User: The target is a DUF4140 domain-containing protein from Pseudomonadota: MVFLILNAPVLLAQKIVDSGANSAGFRFTTDLAETVPVIHYHQNIQMLSGIDDRPSLKVFGSGRVVVHFPVYMKKAGDYEMQLDDEELVDLIQTLSSNGVMDFDEDRVKKNIQSHKKALRAKGQFHEVSDAVVTSIDVRLDEYQKNRSAVKIKNFHKVFHLANIEHAAKKFKQDIDITNANNVVLDLKGLMRDVRLVKKSAGKK

My starting design is an 83-residue minibinder: SLPVEILEFIESKTVKLDDENILVIVKVKAKLPDDPSDNEVTAYIVFHEGEEDFVLLLNIKRPDGTVENRQYVYKDGEYIRVK

Backbone model:
């Protein structure tokens, strides 16, 4: 039985975080190194595509959370907070249970277009222009969805969806869209978490 | 005290980015204080909920096809260049 021990915040980068298997066999491990985030979430505002500065969230295997708001936003700056072990495990488990680890971007995009076509045929849908593109990038050292699934080393999933919140509101019957939006709302909530502390500018 | 002299208004639109940030996009033909050319300028104005100050981003397309980006903060009636 593998027991996860997190005994010092500064030294978390020296251990592999192991979630332990739950009753269904869900399990992951992640490197505590601070070089590659476990979760990288950002918004690409297409009307600002010529500007290389966008809101972002990074969550590291140590539980460290880094948030960036561009200079054009009200809360511009860089912010940090720390998740405890249980919070990090719960976050990754939420991504998995909402289908992020198995997300089929092409299928979901095709389904969205089919839903839009059906509503337009009924005169019930008008396109929304000027998309906000949500990007979610997840990296784990090891990931196993359940007891019967293949363990995947160097797990990496990335996907991009335009206007996911609008799509979830219009196509509530689509579980893939709805679940993806639940994750987006949770990540956006993390970007506004009251525990976030603004970093001083300067040292890089 | 605008950071550009507007020669021609082309179009504008307003986009709510989130509960705290409103983007207004204005496309104009304009002259810059330091450039005699008639430039195509797209201004991105980001207003912040509950504040009088705002951010102005300029995307400047010159007649020779080069593109420049400038950034200002509007504070106390002045445009202050920050980038």
């Amino acid at each position: 039985m593998v027991f996860l021990i997190l005994n010092a915040p500064v030294l978390l980068a020296q251990k592999i975080v192991d979630s332990g298997a739950n009753s269904a066999g869900f399990r992951f491990t992640t490197d505590l190194a601070e070089t590659v985030p476990v979760i990288h979430y950002h918004q690409n505002i297409q009307m600002l595509s010529g500007i290389d500065d966008r809101p972002s969230l990074k969550v590291f295997g140590s539980g460290r959370v880094v948030v960036h708001f561009p200079v054009y936003m009200k809360k511009a700056g860089d912010y940090e907070m720390q998740l405890d072990d249980e919070e990090l495990v719960d976050l990754i488990q939420t991504l998995s249970s909402n289908g992020v680890m198995d997300f089929d971007e092409d299928r979901v995009k095709k389904n969205i277009q089919s839903h839009k076509k059906a509503l337009r045929a009924k005169g019930q849908f008008h396109e929304v222009s000027d998309a906000v593109v949500t990007s979610i990038d997840v990296r784990l050292d090891e990931y196993q969805k359940n007891r019967s699934a293949v363990k995947i080393k160097n797990f990496h999933k990335v996907f991009h969806l335009a206007n996911i919140e609008h799509a979830a509101k219009k196509f509530k019957q689509d579980i893939d869209i709805t679940n993806a939006n639940n994750v987006v709302l949770d990540l956006k909530g993390l970007m506004r978490d009251v525990r976030l502390v603004k970093k001083s500018a300067g040292k890089k | 005290s605008l950071p550009v002299e507007i020669l021609e208004f082309i179009e504008s639109k307003t986009v709510k980015l989130d509960d705290e940030n409103i983007l207004v996009i204005v496309k104009v033909k304009a002259k810059l204080p330091d450039d005699p050319s008639d430039n195509e300028v797209t201004a991105y104005i980001v207003f912040h909920e509950g504040e009088e100050d705002f951010v102005l981003l300029l995307n400047i397309k010159r007649p020779d096809g080069t593109v420049e980006n400038r950034q200002y903060v509007y504070k106390d009636g002045e445009y202050i260049r920050v980038k």

Where do they meet?

Advisor: The binder's strands lie against the target's Ile45, helical Met47, Leu48 and Ile51, and a loop carrying Tyr72, Met73, Lys74 and Lys75. The structures and binding effects here are plausible, but all are computed rather than measured.

User: What does Tyr44Phe in the binder's third strand do to affinity?

Advisor: It raises predicted affinity. Tyrosine hydrogen-bonds to the backbone of target Met47 and rests against Met47 and Leu48. Phenylalanine gives up the bond but keeps the packing, suggesting this greasy patch prefers a nonpolar ring. The variant becomes the parent sequence, the running best.

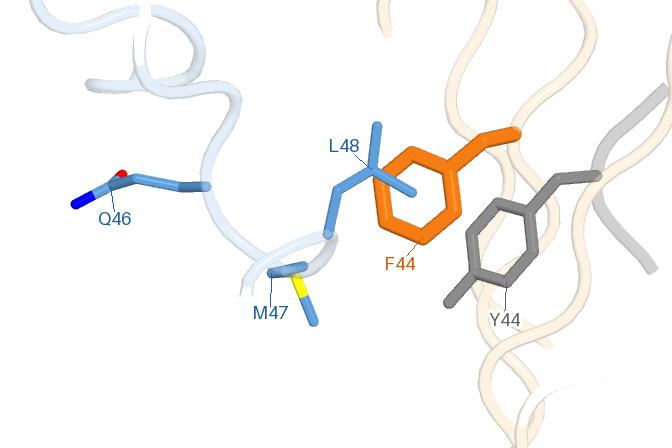
Tyr44Phe beside target Met47 and Leu48, with the old side chain gray, the new one orange and target residues blue. Dashes in these pictures mark polar contacts in a single prediction; some don't hold up in repeat predictions, and the text doesn't count them.

User: Is the variant with Glu20Asp in a loop and Gln71Met in strand five the better binder?

Advisor: Yes, predicted better. Asp20 keeps a salt bridge to target Lys74 and trades Lys75 for Arg192, while binder Glu49 loses its bridge to Lys74. Gln71 only grazes target Val71, whereas methionine settles against Val71 and Tyr72. Either substitution could be responsible, and both carry forward.

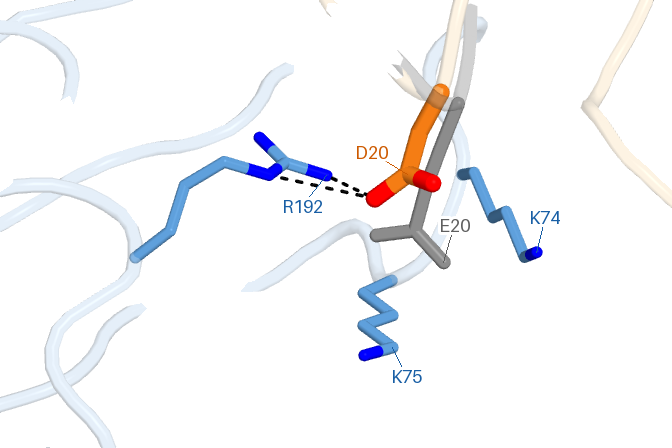
Glu20Asp with target Lys74, Lys75 and Arg192.

User: Would Asn21Trp in strand two hurt the binder's grip?

Advisor: Yes, predicted binding weakens sharply. Asparagine touches target Met73 and hydrogen-bonds to the Lys74 backbone. Tryptophan yields no reliable complex, probably being too bulky to make that bond.

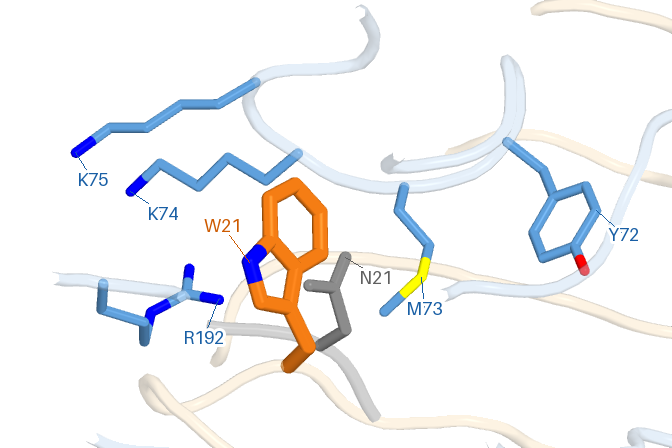
Asn21Trp, laid onto the earlier pose, near target Met73 and Lys74.

User: Does the loop substitution Asp38Glu push affinity up or down?

Advisor: Neither, the predictions suggest. Both acids lack a lasting target contact, so the extra length probably matters little. Asp38 stays.

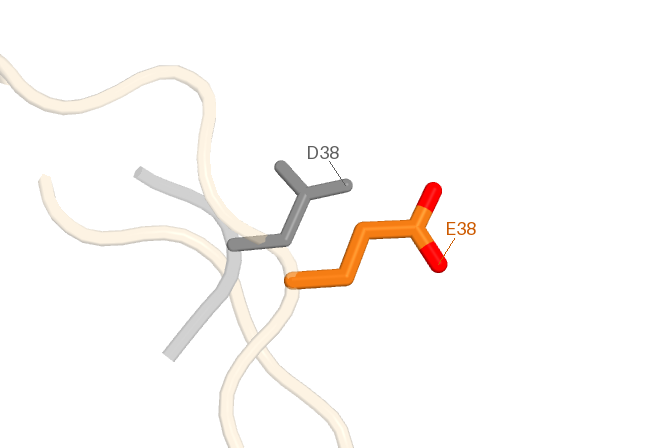
Asp38Glu, with no target residue close enough to draw.

User: What does Leu57Phe in strand four do to affinity?

Advisor: Predicted affinity is about unchanged. Leucine touches target Leu48, Ile51 and Tyr72, phenylalanine only Leu48, and binder Thr42 and Met71 also lose some packing. The contacts don't explain this tolerance. Leu57 stays.

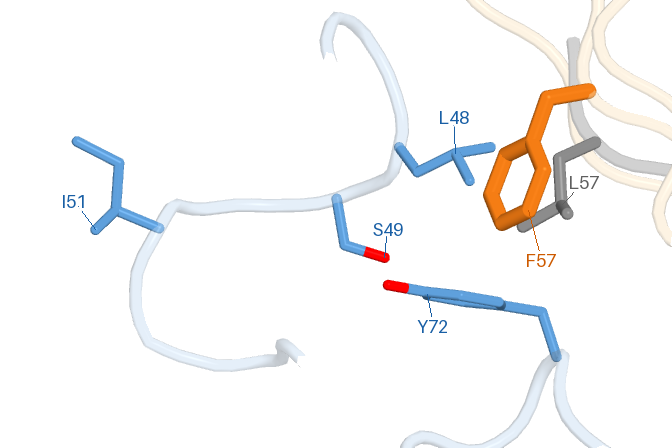
Leu57Phe with target Leu48, Ile51 and Tyr72.

User: Is the variant with Asp18Leu in strand one and Val46Ile in strand three the better binder?

Advisor: No, it is predicted to be far worse, with no dependable placement on the target. In the parent sequence, Asp18 brushes target Phe69, Met73 and Arg192, and Val46 sits against Tyr72. Losing the charge or crowding the tyrosine could be to blame.

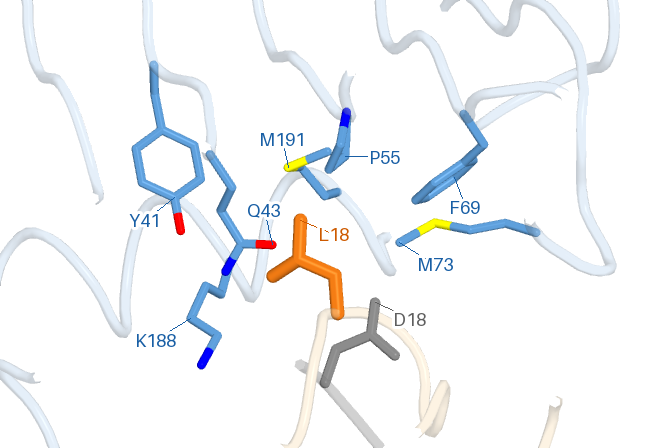
Asp18Leu near target Phe69, Met73 and Lys188.

User: Would Lys13Arg, Leu23Met and Lys83Leu, in strands one, two and six, hurt the grip?

Advisor: No, they are predicted to improve it. Position 13 shifts from target Ser129 to Val128. Met23 lies against target Ile45 and Tyr72, where leucine only skims Ile45, and Leu83 packs against Ile51, which lysine hardly reaches. Fuller hydrophobic contact may outweigh binder Asp20's lost bridge to target Lys74, though no substitution earns the credit alone. All three join the parent sequence.

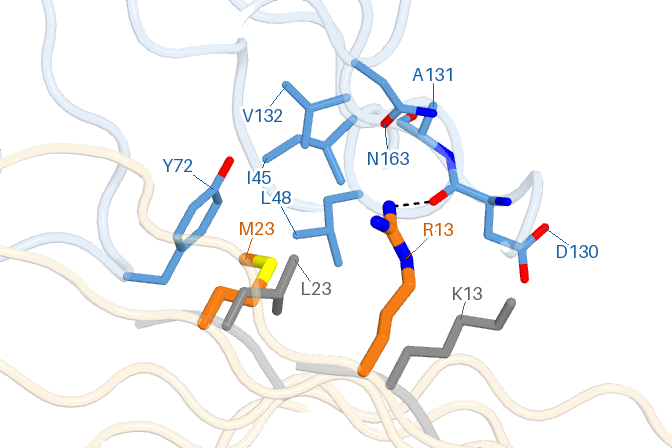
Lys13Arg and Leu23Met with target Ile45, Tyr72 and Val132.

User: Do His48Leu in strand three and Met71Glu push affinity up or down?

Advisor: Far down, in the predictions, and no convincing complex forms. His48 hydrogen-bonds to the backbone of target Tyr72 and Lys74 and touches Met73 and Lys74. Leucine's side chain cannot make those bonds, while Glu71 would bring charge to methionine's place against target Val71 and Tyr72. Either could do the damage.

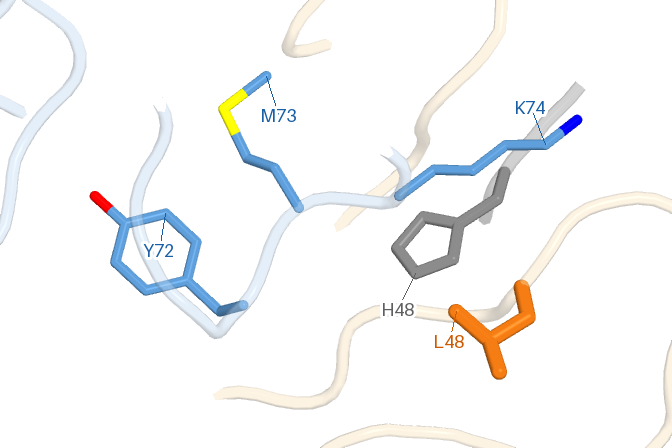
His48Leu with target Tyr72, Met73 and Lys74.

User: What do Val15Thr in strand one, Glu49Asn in a loop and Leu83Val do to affinity?

Advisor: They reduce predicted affinity. Position 15 still grazes target Val132, and the backbone of position 49 still bonds to target Lys74. The shorter Val83 loses target Ile51, and binder Met23 loses Tyr72, although Phe44 gains Ile45. The lost packing may explain the drop, but no single cause is isolated.

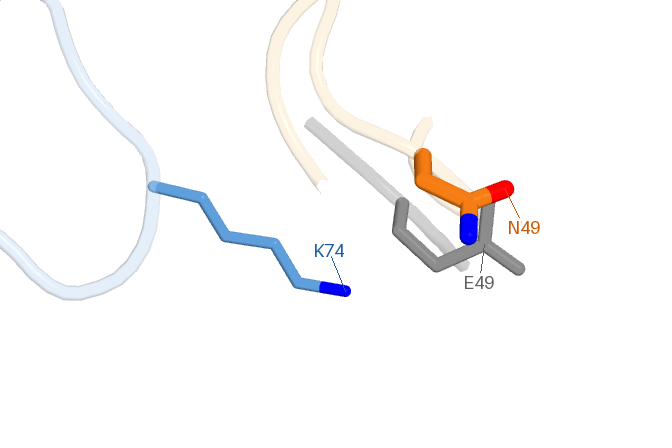
Glu49Asn beside target Lys74.

User: Is the Glu49Arg variant the better binder?

Advisor: No, predicted comparable. The hydrogen bond to target Lys74 uses the binder's backbone, which may be why it survives the charge reversal. Binder Asp19 loses contact with target Arg192 at no evident cost. Glu49 stays.

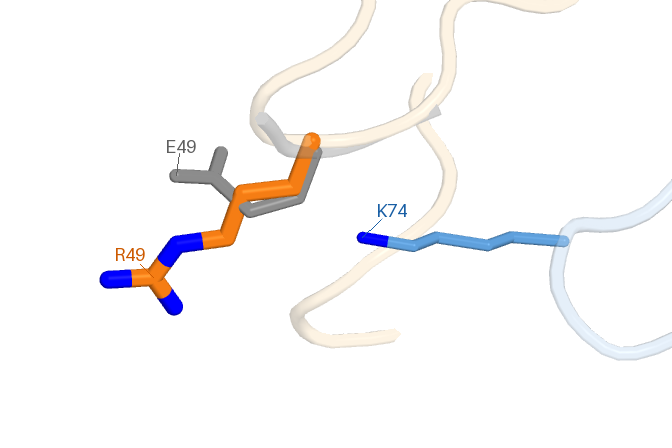
Glu49Arg beside target Lys74.

User: Would Val46Ala hurt the grip?

Advisor: Yes, predicted binding is far weaker. Alanine still touches target Tyr72, while binder Glu51 gains contact with Lys74 and Asp19 loses Arg192. That hardly explains so large a drop. Perhaps alanine covers the ring poorly or supports the strand less well.

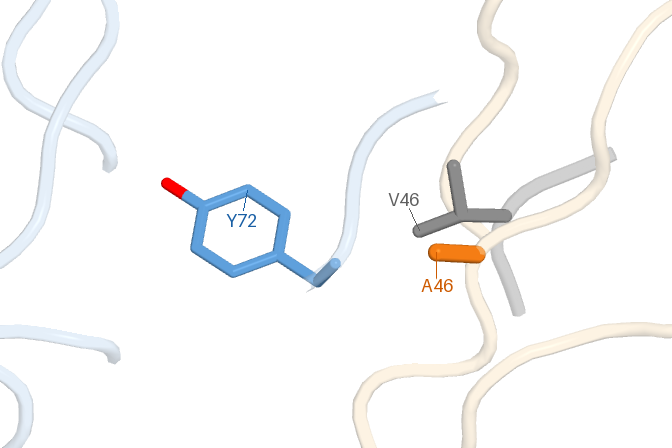
Val46Ala beside target Tyr72.

User: Do Val46Ile, His48Ser and Leu57Val push affinity up or down?

Advisor: Steeply down, by prediction, leaving no trustworthy pose. All three parent residues contact target Tyr72. Isoleucine adds bulk there, serine may be too short for histidine's hydrogen bonds, and Val57 may fall short of target Leu48 and Ile51. Their effects cannot be separated.

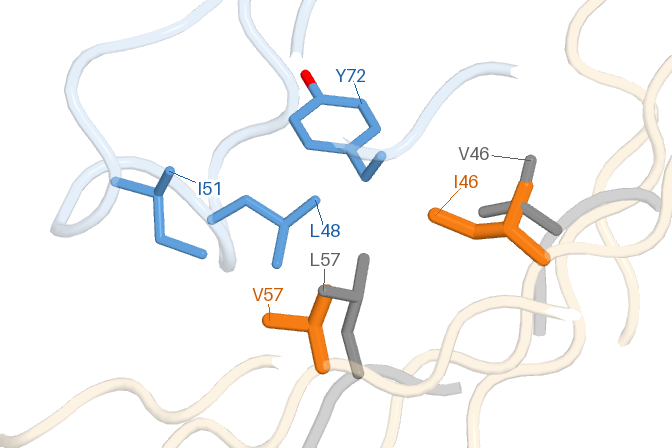
Leu57Val and Val46Ile with target Leu48, Ile51 and Tyr72.

User: What do Glu11Lys in strand one, His48Tyr and Leu83Lys do to affinity?

Advisor: They greatly reduce predicted affinity, and the binder finds no clear position. Lys11 would remove a repulsion with target Asp130, but Lys83 replaces leucine's hydrophobic contact with Ile51, and tyrosine may not fit histidine's place. Every variant replacing His48 fares badly, which implicates it, though it never changes alone.

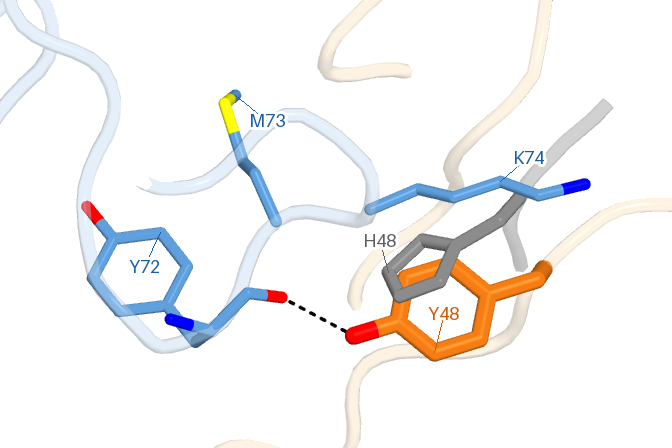
His48Tyr with target Tyr72, Met73 and Lys74.

User: Is the Met23Ile variant the better binder?

Advisor: No, predicted far worse. Isoleucine keeps target Ile45 but loses Tyr72, and binder Arg13, Asn21 and Asn59 lose packing against Val128, Lys74 and Met47, respectively. Like the original leucine, it is branched and apparently lacks methionine's flexible reach.

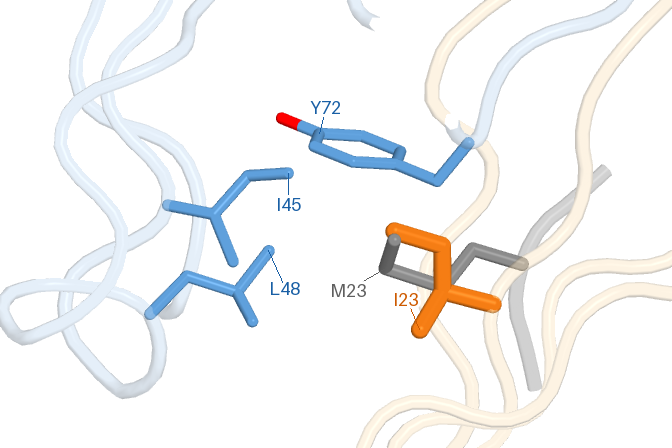
Met23Ile with target Ile45, Leu48 and Tyr72.

User: Would Arg13Met hurt the grip?

Advisor: No, predicted binding improves. Arginine touches target Val128, whereas methionine covers both Val128 and Ser129, and binder Val15 now packs against Val132. An uncharged chain seems to suit this largely nonpolar loop. Met13 enters the parent sequence.

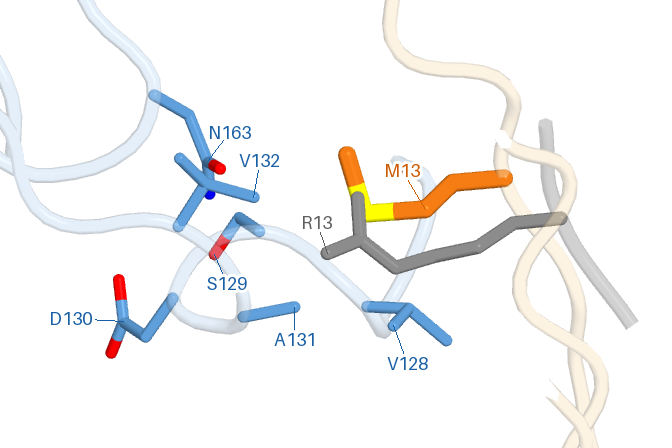
Arg13Met with target Val128, Ser129 and Val132.

User: Does Glu11Met push affinity up or down?

Advisor: Down, the predictions say. Neither side chain holds a target contact, so the effect may be indirect. Binder Met13, Val15 and Leu17 lose target Val128, Val132 and Met73, respectively, while Leu17 gains Ile45 and Ile25 gains Met47, as though the first strand shifts.

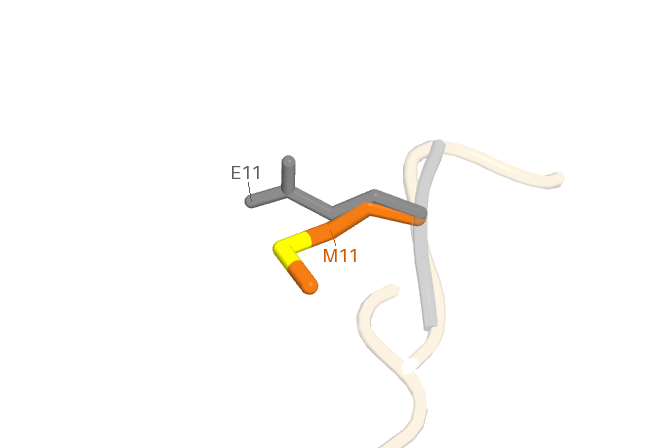
Glu11Met, with the old binder laid onto the new pose and no target residue close enough to draw.

User: What does the loop substitution Glu51Asp do to affinity?

Advisor: It lowers predicted affinity. Both acids only brush target Lys74. Binder Leu17 loses a backbone hydrogen bond to target Gln43, but the contacts don't reveal why.

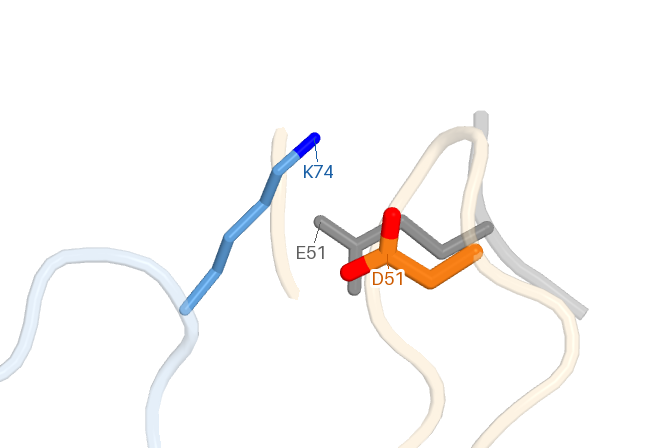
Glu51Asp beside target Lys74.

User: Which design is best overall?

Advisor: The one carrying Lys13Met, Glu20Asp, Leu23Met, Tyr44Phe, Gln71Met and Lys83Leu. It is predicted to bind far better than the start, with a confidently modelled interface.

Its sequence is: SLPVEILEFIESMTVKLDDDNIMVIVKVKAKLPDDPSDNEVTAFIVFHEGEEDFVLLLNIKRPDGTVENRMYVYKDGEYIRVL

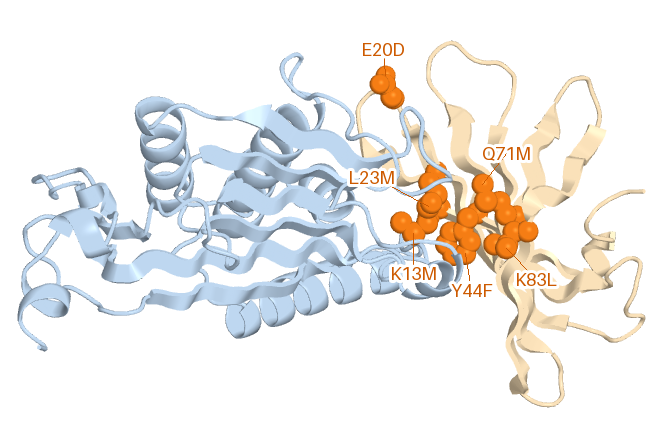
The whole final complex, with the target pale blue, the binder pale orange and side chains that differ from the start as orange spheres.

User: What does this target want from a binder?

Advisor: The predictions favor hydrophobic cover for target Ile45, Met47, Leu48, Ile51 and Tyr72. On the binder, that means phenylalanine at 44, valine at 46, flexible methionine at 23 and leucine or phenylalanine at 57. Met71 and Leu83 extend the cover, though neither is tested alone, and uncharged Met13 suits the target's Val128 loop.

They also favor binder Asn21 and His48 for hydrogen bonds to the backbone of the target's Tyr72 to Lys74 stretch, with an acid at 20 facing target Lys75 and Arg192.

Binder positions 38 and 49 appear more forgiving. The predictions argue against bulk at 21, isoleucine at 23, alanine at 46 and, less directly, replacing His48. They also favor keeping Glu11 and Glu51, despite how little either touches the target.